# Designing a minibinder against MCUb

The target is the calcium uniporter regulatory subunit MCUb.

Target sequence: QVLCVKLCESLKCYQAHLYSTVAPPDEVTVSYRHGLPLITLTLPSRNERCQFVVKPMLSTVGSFLQDVQNEDKGVKNAAIFTADGSEIATSTLMGFLLMNDFKLVINKITYDVQCP

Starting binder: SSRKAMFFLMLKVWDMMKKVKSEEDFEKVKAEAVKELRKILDKYPDVDEDYVIVLLGLIYEAVSKDEFRKERMERLAAELVEIVREKKRENAQ

In silico complex, binder last:
């Protein structure tokens, strides 16, 4: 039970291989698998969905965006905004971010993200 | 929401656990964590046990280089999870 957190790093390694190319290509989703928050998106250089594991108290907006860029070098710029359009500081913990809907912008394309 | 309340509680528990240097320190942290958890469970009957376990696991990993805190965190996590499970059994009746 306390050991479930050790899955976080290994889940990143599996994400690029878990999804087919058949998906809504511009949808970004938040889900919880066994309590672990996951953000799923399609990377601009790849026609496949990738699932990013989020550690609510450790991952920041900045570290999440860096993880996205590391996964796909075609991500030239990325930022997160409130649903109202105000930019969210990169130091914000992802656990805070996931309490409300937000906007994810990747390469000037805006994705409206609903948080369950 | 229950996730919001739980997230803030676990940030507080993590901050307190960083400062634990004695069994007396730990007993104060445990008492506070149990008290606050019970308040959350009274307010939110459908708390996600798995999310609680994830958050506790993150704190455990954060303190895991200090054997004194590691052991106490493991004990704390077990107790808090059992309280969540007790509440869920209570609600199922």
């Amino acid at each position: 039970q306390v050991l479930c957190v050790k899955l976080c790093e290994s889940l990143k390694c599996y994400q690029a291989h878990l999804y087919s190319t058949v998906a809504p290509p511009d949808e970004v989703t938040v889900s919880y698998r066994h309590g672990l928050p996951l953000i799923t998106l399609t990377l601009p250089s790849r026609n496949e969905r990738c699932q990013f594991v989020v550690k609510p108290m450790l991952s920041t907006v900045g570290s999440f965006l860096q993880d996205v860029q590391n996964e796909d070098k075609g991500v030239k710029n990325a930022a997160i905004f409130t649903a109202d359009g105000s930019e969210i500081a990169t130091s914000t913990l992802m656990g805070f971010l996931l309490m409300n809907d937000f906007k994810l912008v990747i390469n000037k394309i805006t994705y409206d993200v609903q948080c369950p | 929401s229950s996730r919001k309340a739980m997230f803030f509680l676990m940030l507080k528990v993590w901050d307190m656990m960083k400062k634990v240097k004695s069994e007396e320190d730990f007993e104060k942290v445990k008492a506070e964590a149990v008290k606050e958890l019970r308040k959350i469970l009274d307010k939110y009957p459908d708390v996600d046990e798995d999310y609680v376990i994830v958050l506790l696991g993150l704190i455990y990993e954060a303190v895991s280089k200090d054997e004194f805190r590691k052991e106490r965190m493991e004990r704390l996590a077990a107790e808090l999870v059992e309280i969540v499970r007790e509440k869920k059994r209570e609600n199922a009746q």

All structures and outcomes here are computed, not measured, with each effect judged by comparing predicted interfaces.

## Design 1

Q: What does R85→I do in the binder's fourth helix?

A: It is predicted to be harmless, with no real gain. Neither arginine nor isoleucine keeps in touch with the target, so the starting binder remains the incumbent.

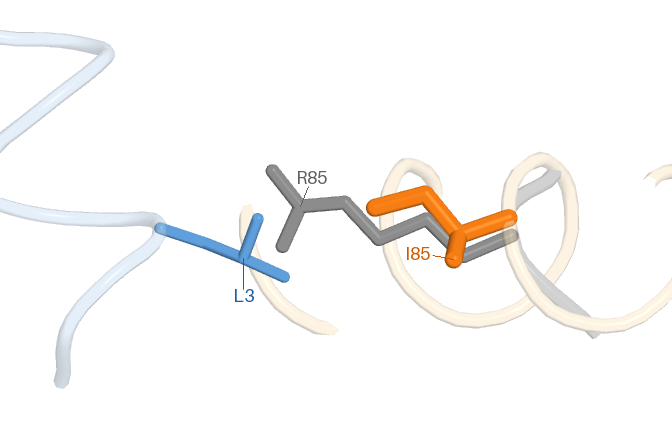
R85→I near target L3, with the old binder overlaid on the new pose; old side chains are gray, new ones orange and target residues blue. These views use one predicted model apiece and draw its polar contacts as dashes; the text goes by what most predictions agree on, which may be fewer bonds.

## Design 2

Q: What about R3→M in the first helix, with E61→D in the third?

A: The pair is computed to be strongly unfavorable, and the binder can no longer be placed reliably. In the incumbent, R3 rests against target Y32 and hydrogen-bonds to the backbone of target P116, while E61 has no lasting contact. Methionine's side chain cannot donate that bond, a plausible but unisolated cause.

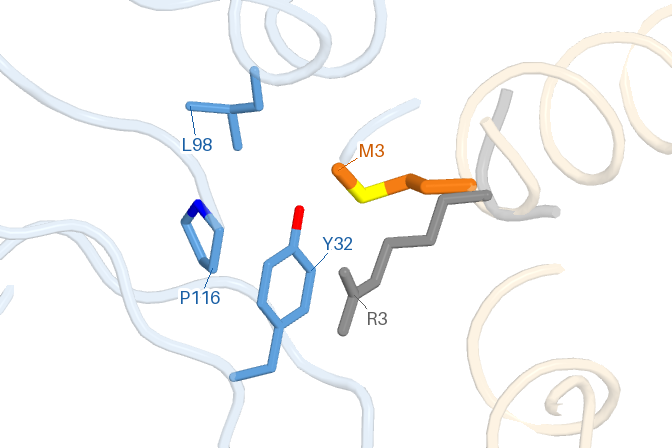
R3→M overlaid on the earlier pose, with target Y32, L98 and P116.

## Design 3

Q: How do F7→L and L55→I fare together?

A: They are predicted to be very damaging, leaving the binding mode uncertain. Binder F7 ordinarily lies among target P56, M57, L93, G95, F96 and M99, with binder L55 also touching P56 and M57. Both replacements are hydrophobic, so shape probably matters on this patch, though either could be responsible.

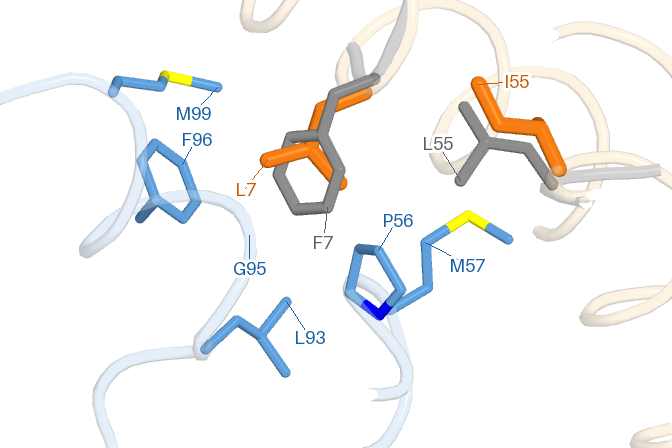
F7→L and L55→I overlaid on the earlier pose, with target P56, M57, L93 and F96.

## Design 4

Q: Suppose the third helix takes L58→F and E61→L?

A: The predicted effect is sharply negative. The phenylalanine keeps the leucine's contacts with target K55 and M57 and adds P56, while position 61 stays unengaged. Elsewhere, binder L11 loses target L93 and binder W14 loses target L58, so the larger ring may be unsettling the first helix.

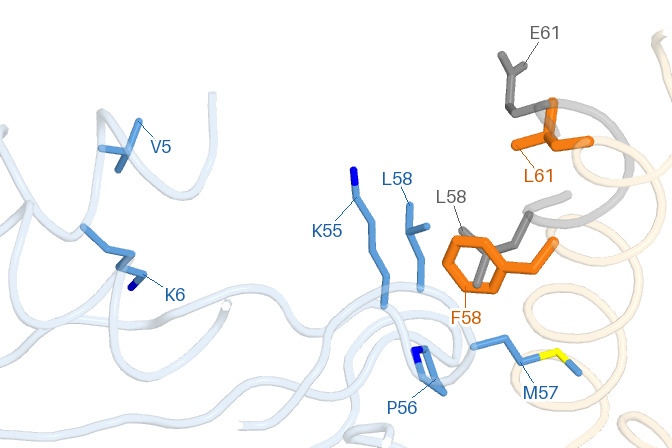
L58→F and E61→L, with target K55, P56, M57 and L58.

## Design 5

Q: What follows from M10→Y with L58→W?

A: This combination is predicted to be highly harmful, and no dependable complex emerges. Both original binder residues touch target M57, and position 58 also meets target K55. Large aromatic rings could crowd this loop, but their separate effects are unknown.

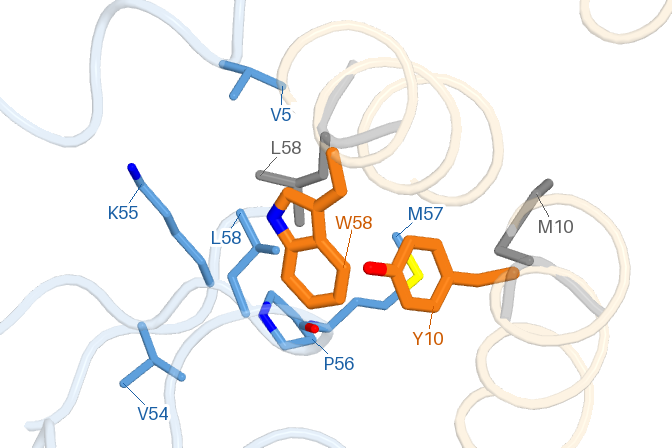
M10→Y and L58→W overlaid on the earlier pose, with target K55, P56 and M57.

## Design 6

Q: And L58→R alone?

A: It is computed to be strongly unfavorable, with the binder's position unresolved. The swap puts a long, positive side chain where leucine meets target K55 and M57. Both its size and repulsion from the lysine are plausible reasons.

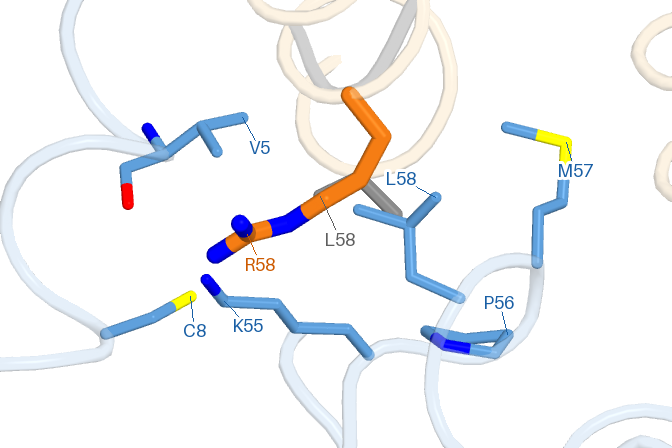
L58→R overlaid on the earlier pose, with target K55, P56 and M57.

## Design 7

Q: What happens with K4→S and R85→Q?

A: The pair is predicted to be advantageous, and both swaps enter the new incumbent. Serine touches target M99 as lysine did, and position 85 still has no regular partner. Binder Y51 gains target P56, while binder M10 loses target M57. These shifts do not clearly explain the gain, and neither swap can claim it alone.

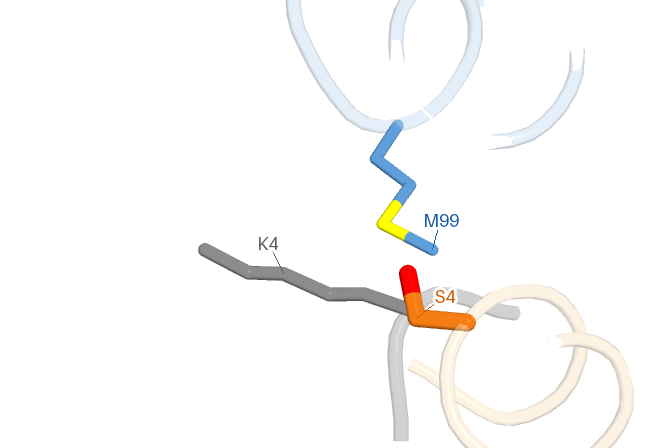
K4→S beside target M99.

## Design 8

Q: How does the third helix respond to D50→G and Y60→W?

A: The predicted effect is severely negative, and the pose becomes unreliable. In the incumbent, D50 leans on target H34, and Y60 only grazes target V5 and C8. Glycine removes a contacting side chain and may loosen the helix, while tryptophan adds bulk; either could matter.

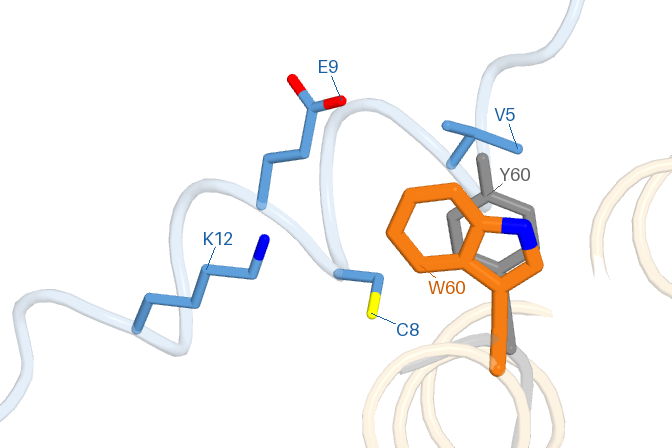
Y60→W overlaid on the earlier pose, with target V5, C8, E9 and K12.

## Design 9

Q: What comes of W14→M with Q85→R?

A: They are predicted to be tolerated, with little net change, so the incumbent stays. Methionine retains target M57 but gives up target L58, and position 85 remains unengaged. Binder E61 now reaches target L58 and forms a salt bridge with target K55, binder M10 regains target M57, and binder Y51 loses target P56. The gains and losses may cancel.

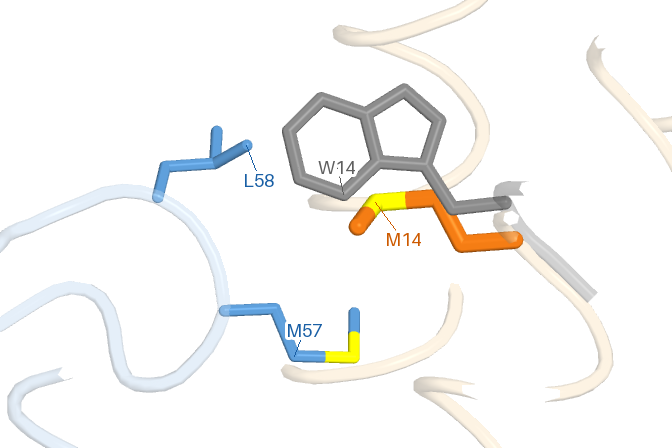
W14→M beside target M57 and L58.

## Design 10

Q: What if the first helix carries R3→I and S4→M?

A: A large negative effect is predicted, without a trustworthy pose. Isoleucine cannot reproduce arginine's hydrogen bond to target P116, and methionine needs more room than serine beside target M99. Suspicion again falls on position 3, though it has not changed alone.

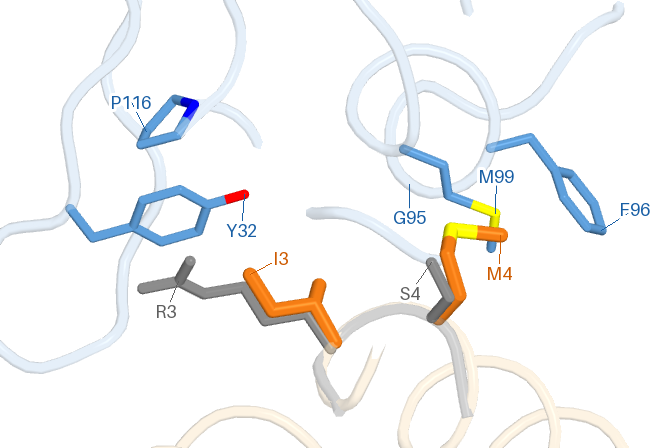
R3→I and S4→M overlaid on the earlier pose, with target Y32, M99 and P116.

## Design 11

Q: How does F7→L fare alongside V54→A?

A: The pair is computed to be unfavorable. Leucine keeps target P56, M57, G95 and F96 but falls short of L93 and M99; alanine still meets target G35 and L36, as valine did. Binder M10 regains target M57, but binder F8, D50 and Y51 lose target M99, H34 and G35, respectively. The smaller side chains seem to fill the interface less well.

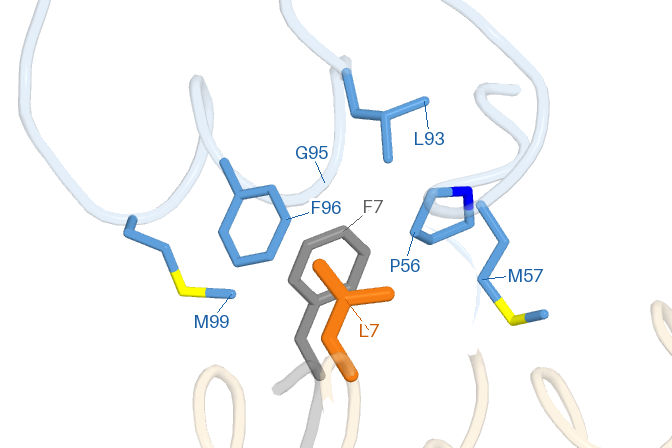
F7→L, with target P56, M57, L93, G95, F96 and M99.

## Design 12

Q: What about R3→Q, with A77→L in the fourth helix?

A: Together they are predicted to be very harmful, and the binder's placement is in doubt. A77 has no sustained target contact to lose. Glutamine can donate hydrogen bonds but is shorter than arginine and uncharged, so it may serve target Y32 and P116 poorly. Leucine could also disturb the binder's fold.

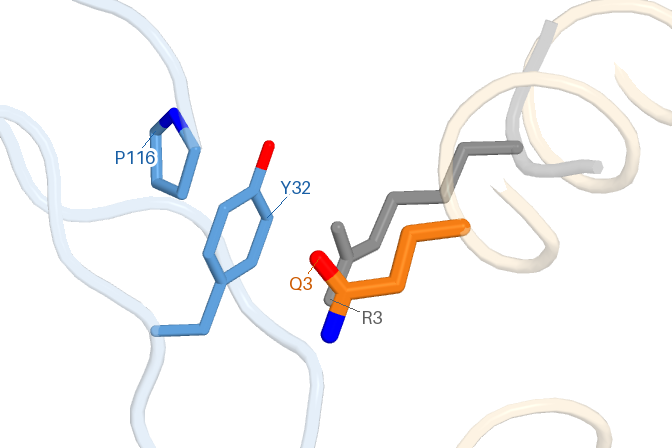
R3→Q, with target Y32 and P116.

## Design 13

Q: What does L58→D do on its own?

A: It is predicted to be helpful and joins the incumbent. Aspartate keeps target K55 and M57, trades target L11 for target L58, and hydrogen-bonds to the backbone of target M57. A short, negative side chain plausibly suits an exposed backbone NH near a lysine, a role leucine, phenylalanine, tryptophan and arginine cannot fill.

Nearby, binder E61 forms a salt bridge with target K55, binder V54 gains target P56, and binder M10 regains target M57. Binder L11 loses target F96.

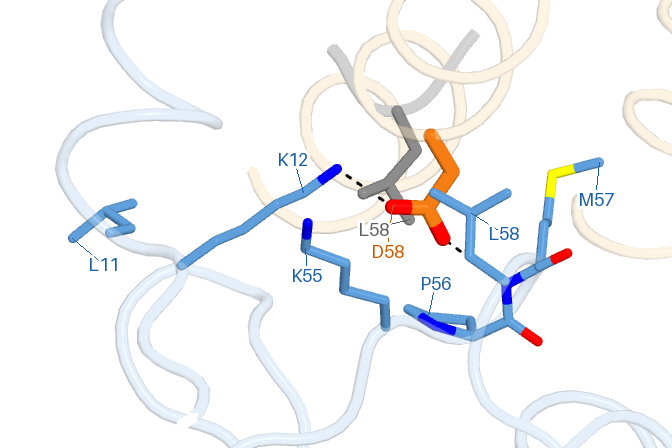
L58→D, with target L11, K55, P56, M57 and L58.

## Design 14

Q: What results from V54→I with D58→M?

A: The predicted effect is negative. Isoleucine keeps target G35 and L36 but exchanges P56 for S10. Methionine adds target P56 to aspartate's contacts yet forfeits the backbone hydrogen bond. Binder R3 also loses its bond to target P116, and binder E61 lets go of target K55 and L58. The lost polar interactions may explain the decline, though the swaps are not separated.

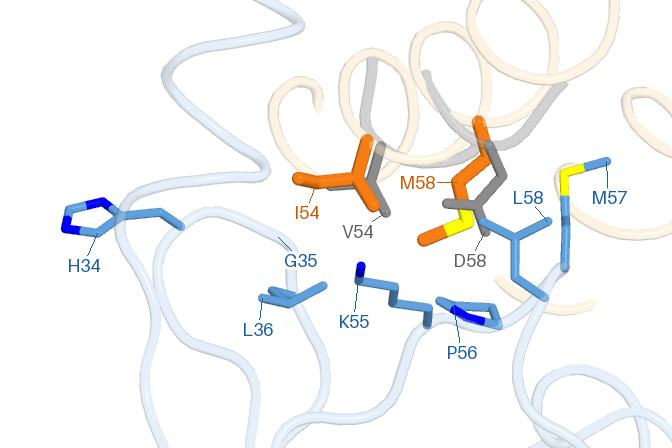
V54→I and D58→M, with target G35, L36, K55, P56 and M57.

## Design 15

Q: How do R3→I and E61→V work together?

A: They are predicted to be damaging. Isoleucine still touches target Y32, and valine still touches target L58, but the hydrogen bond to target P116 and the salt bridge to target K55 both disappear. Either loss could account for the result.

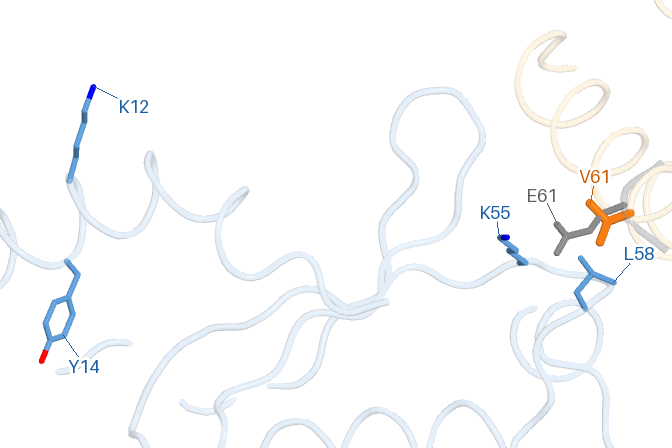
E61→V, with target K12, Y14, K55 and L58.

## Design 16

Q: What does G57→M change in the binder's third helix?

A: It is computed to be neutral, so the incumbent keeps glycine. Neither residue holds a consistent target contact, suggesting that the added bulk has room but little use.

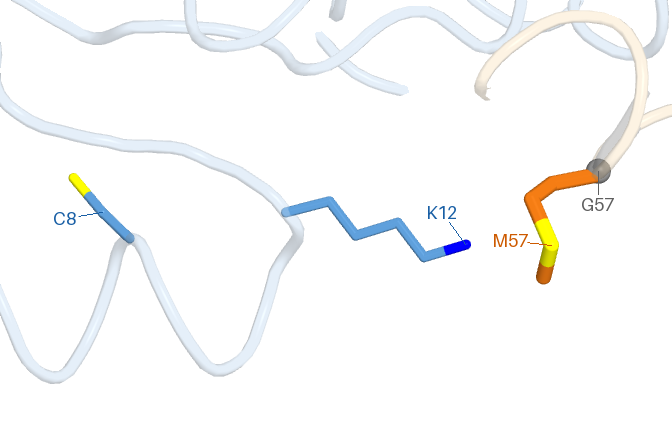
G57→M, with target C8 and K12.

## Design 17

Q: And I59→K with Y60→M?

A: This pair is predicted to be highly damaging. Lysine still touches target M57, as isoleucine did, but binder W14 no longer does; position 60 has no stable contact either way. A charge beside that hydrophobic methionine is a likely cost, although losing the tyrosine may contribute.

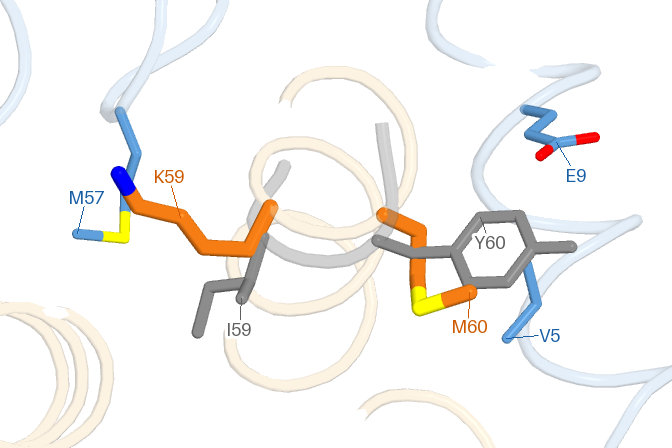
I59→K and Y60→M, with target V5, E9 and M57.

## Design 18

Q: What happens with D48→E, in a binder loop, and E61→L?

A: The swaps are predicted to be tolerated without improvement, and neither is kept. Position 48 loses only a faint brush with target G35. Leucine gives up the salt bridge but still lies against target K55 and L58. The bridge thus seems dispensable, which points tentatively to position 3 in design 15 and position 58 in design 4.

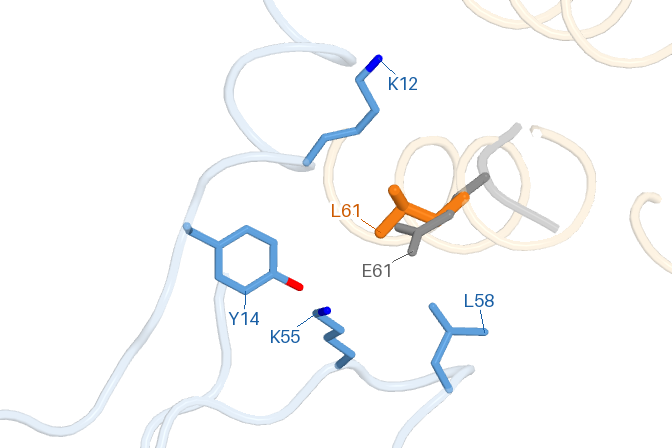
E61→L, with target K12, Y14, K55 and L58.

## What the target wants

Design 13 is the best overall, carrying K4→S, L58→D and R85→Q. Its modelled interface is confident, and it is computed to be far more favorable than the start.

Final binder: SSRSAMFFLMLKVWDMMKKVKSEEDFEKVKAEAVKELRKILDKYPDVDEDYVIVLLGDIYEAVSKDEFRKERMERLAAELVEIVQEKKRENAQ

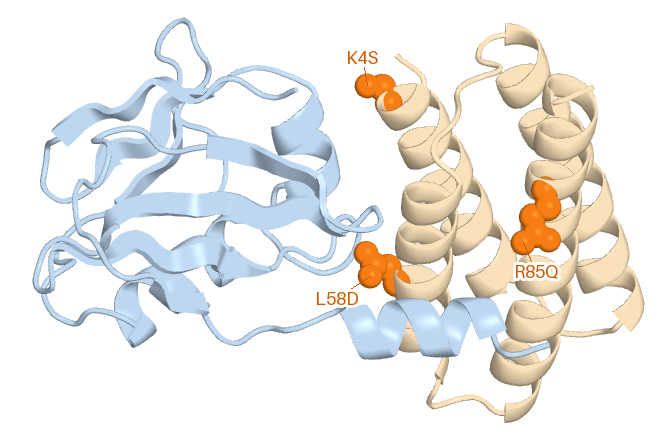
The final complex, with the target pale blue, the binder pale orange and side chains that differ from the start as orange spheres.

The predictions favor hydrophobic side chains around target M57, supplied by binder F7, M10, L11, W14, L55 and I59. The aromatic F7 also spans target P56 and the patch from L93 to M99, where binder F8 and S4 lend support. Binder D50, Y51 and V54 cover the target's stretch from Y32 to L36.

They also favor polar groups that reach the target's backbone: aspartate at binder position 58 for target M57, and arginine at position 3 for target P116. Only the aspartate's benefit is isolated, but every design lacking R3 is predicted to suffer. Binder positions 14, 48, 57, 61 and 85 appear more forgiving.

The clearest thing to avoid is arginine at binder position 58. Paired swaps also argue, less directly, against aromatic bulk there, a smaller residue at 7, glycine at 50 and a positive charge at 59.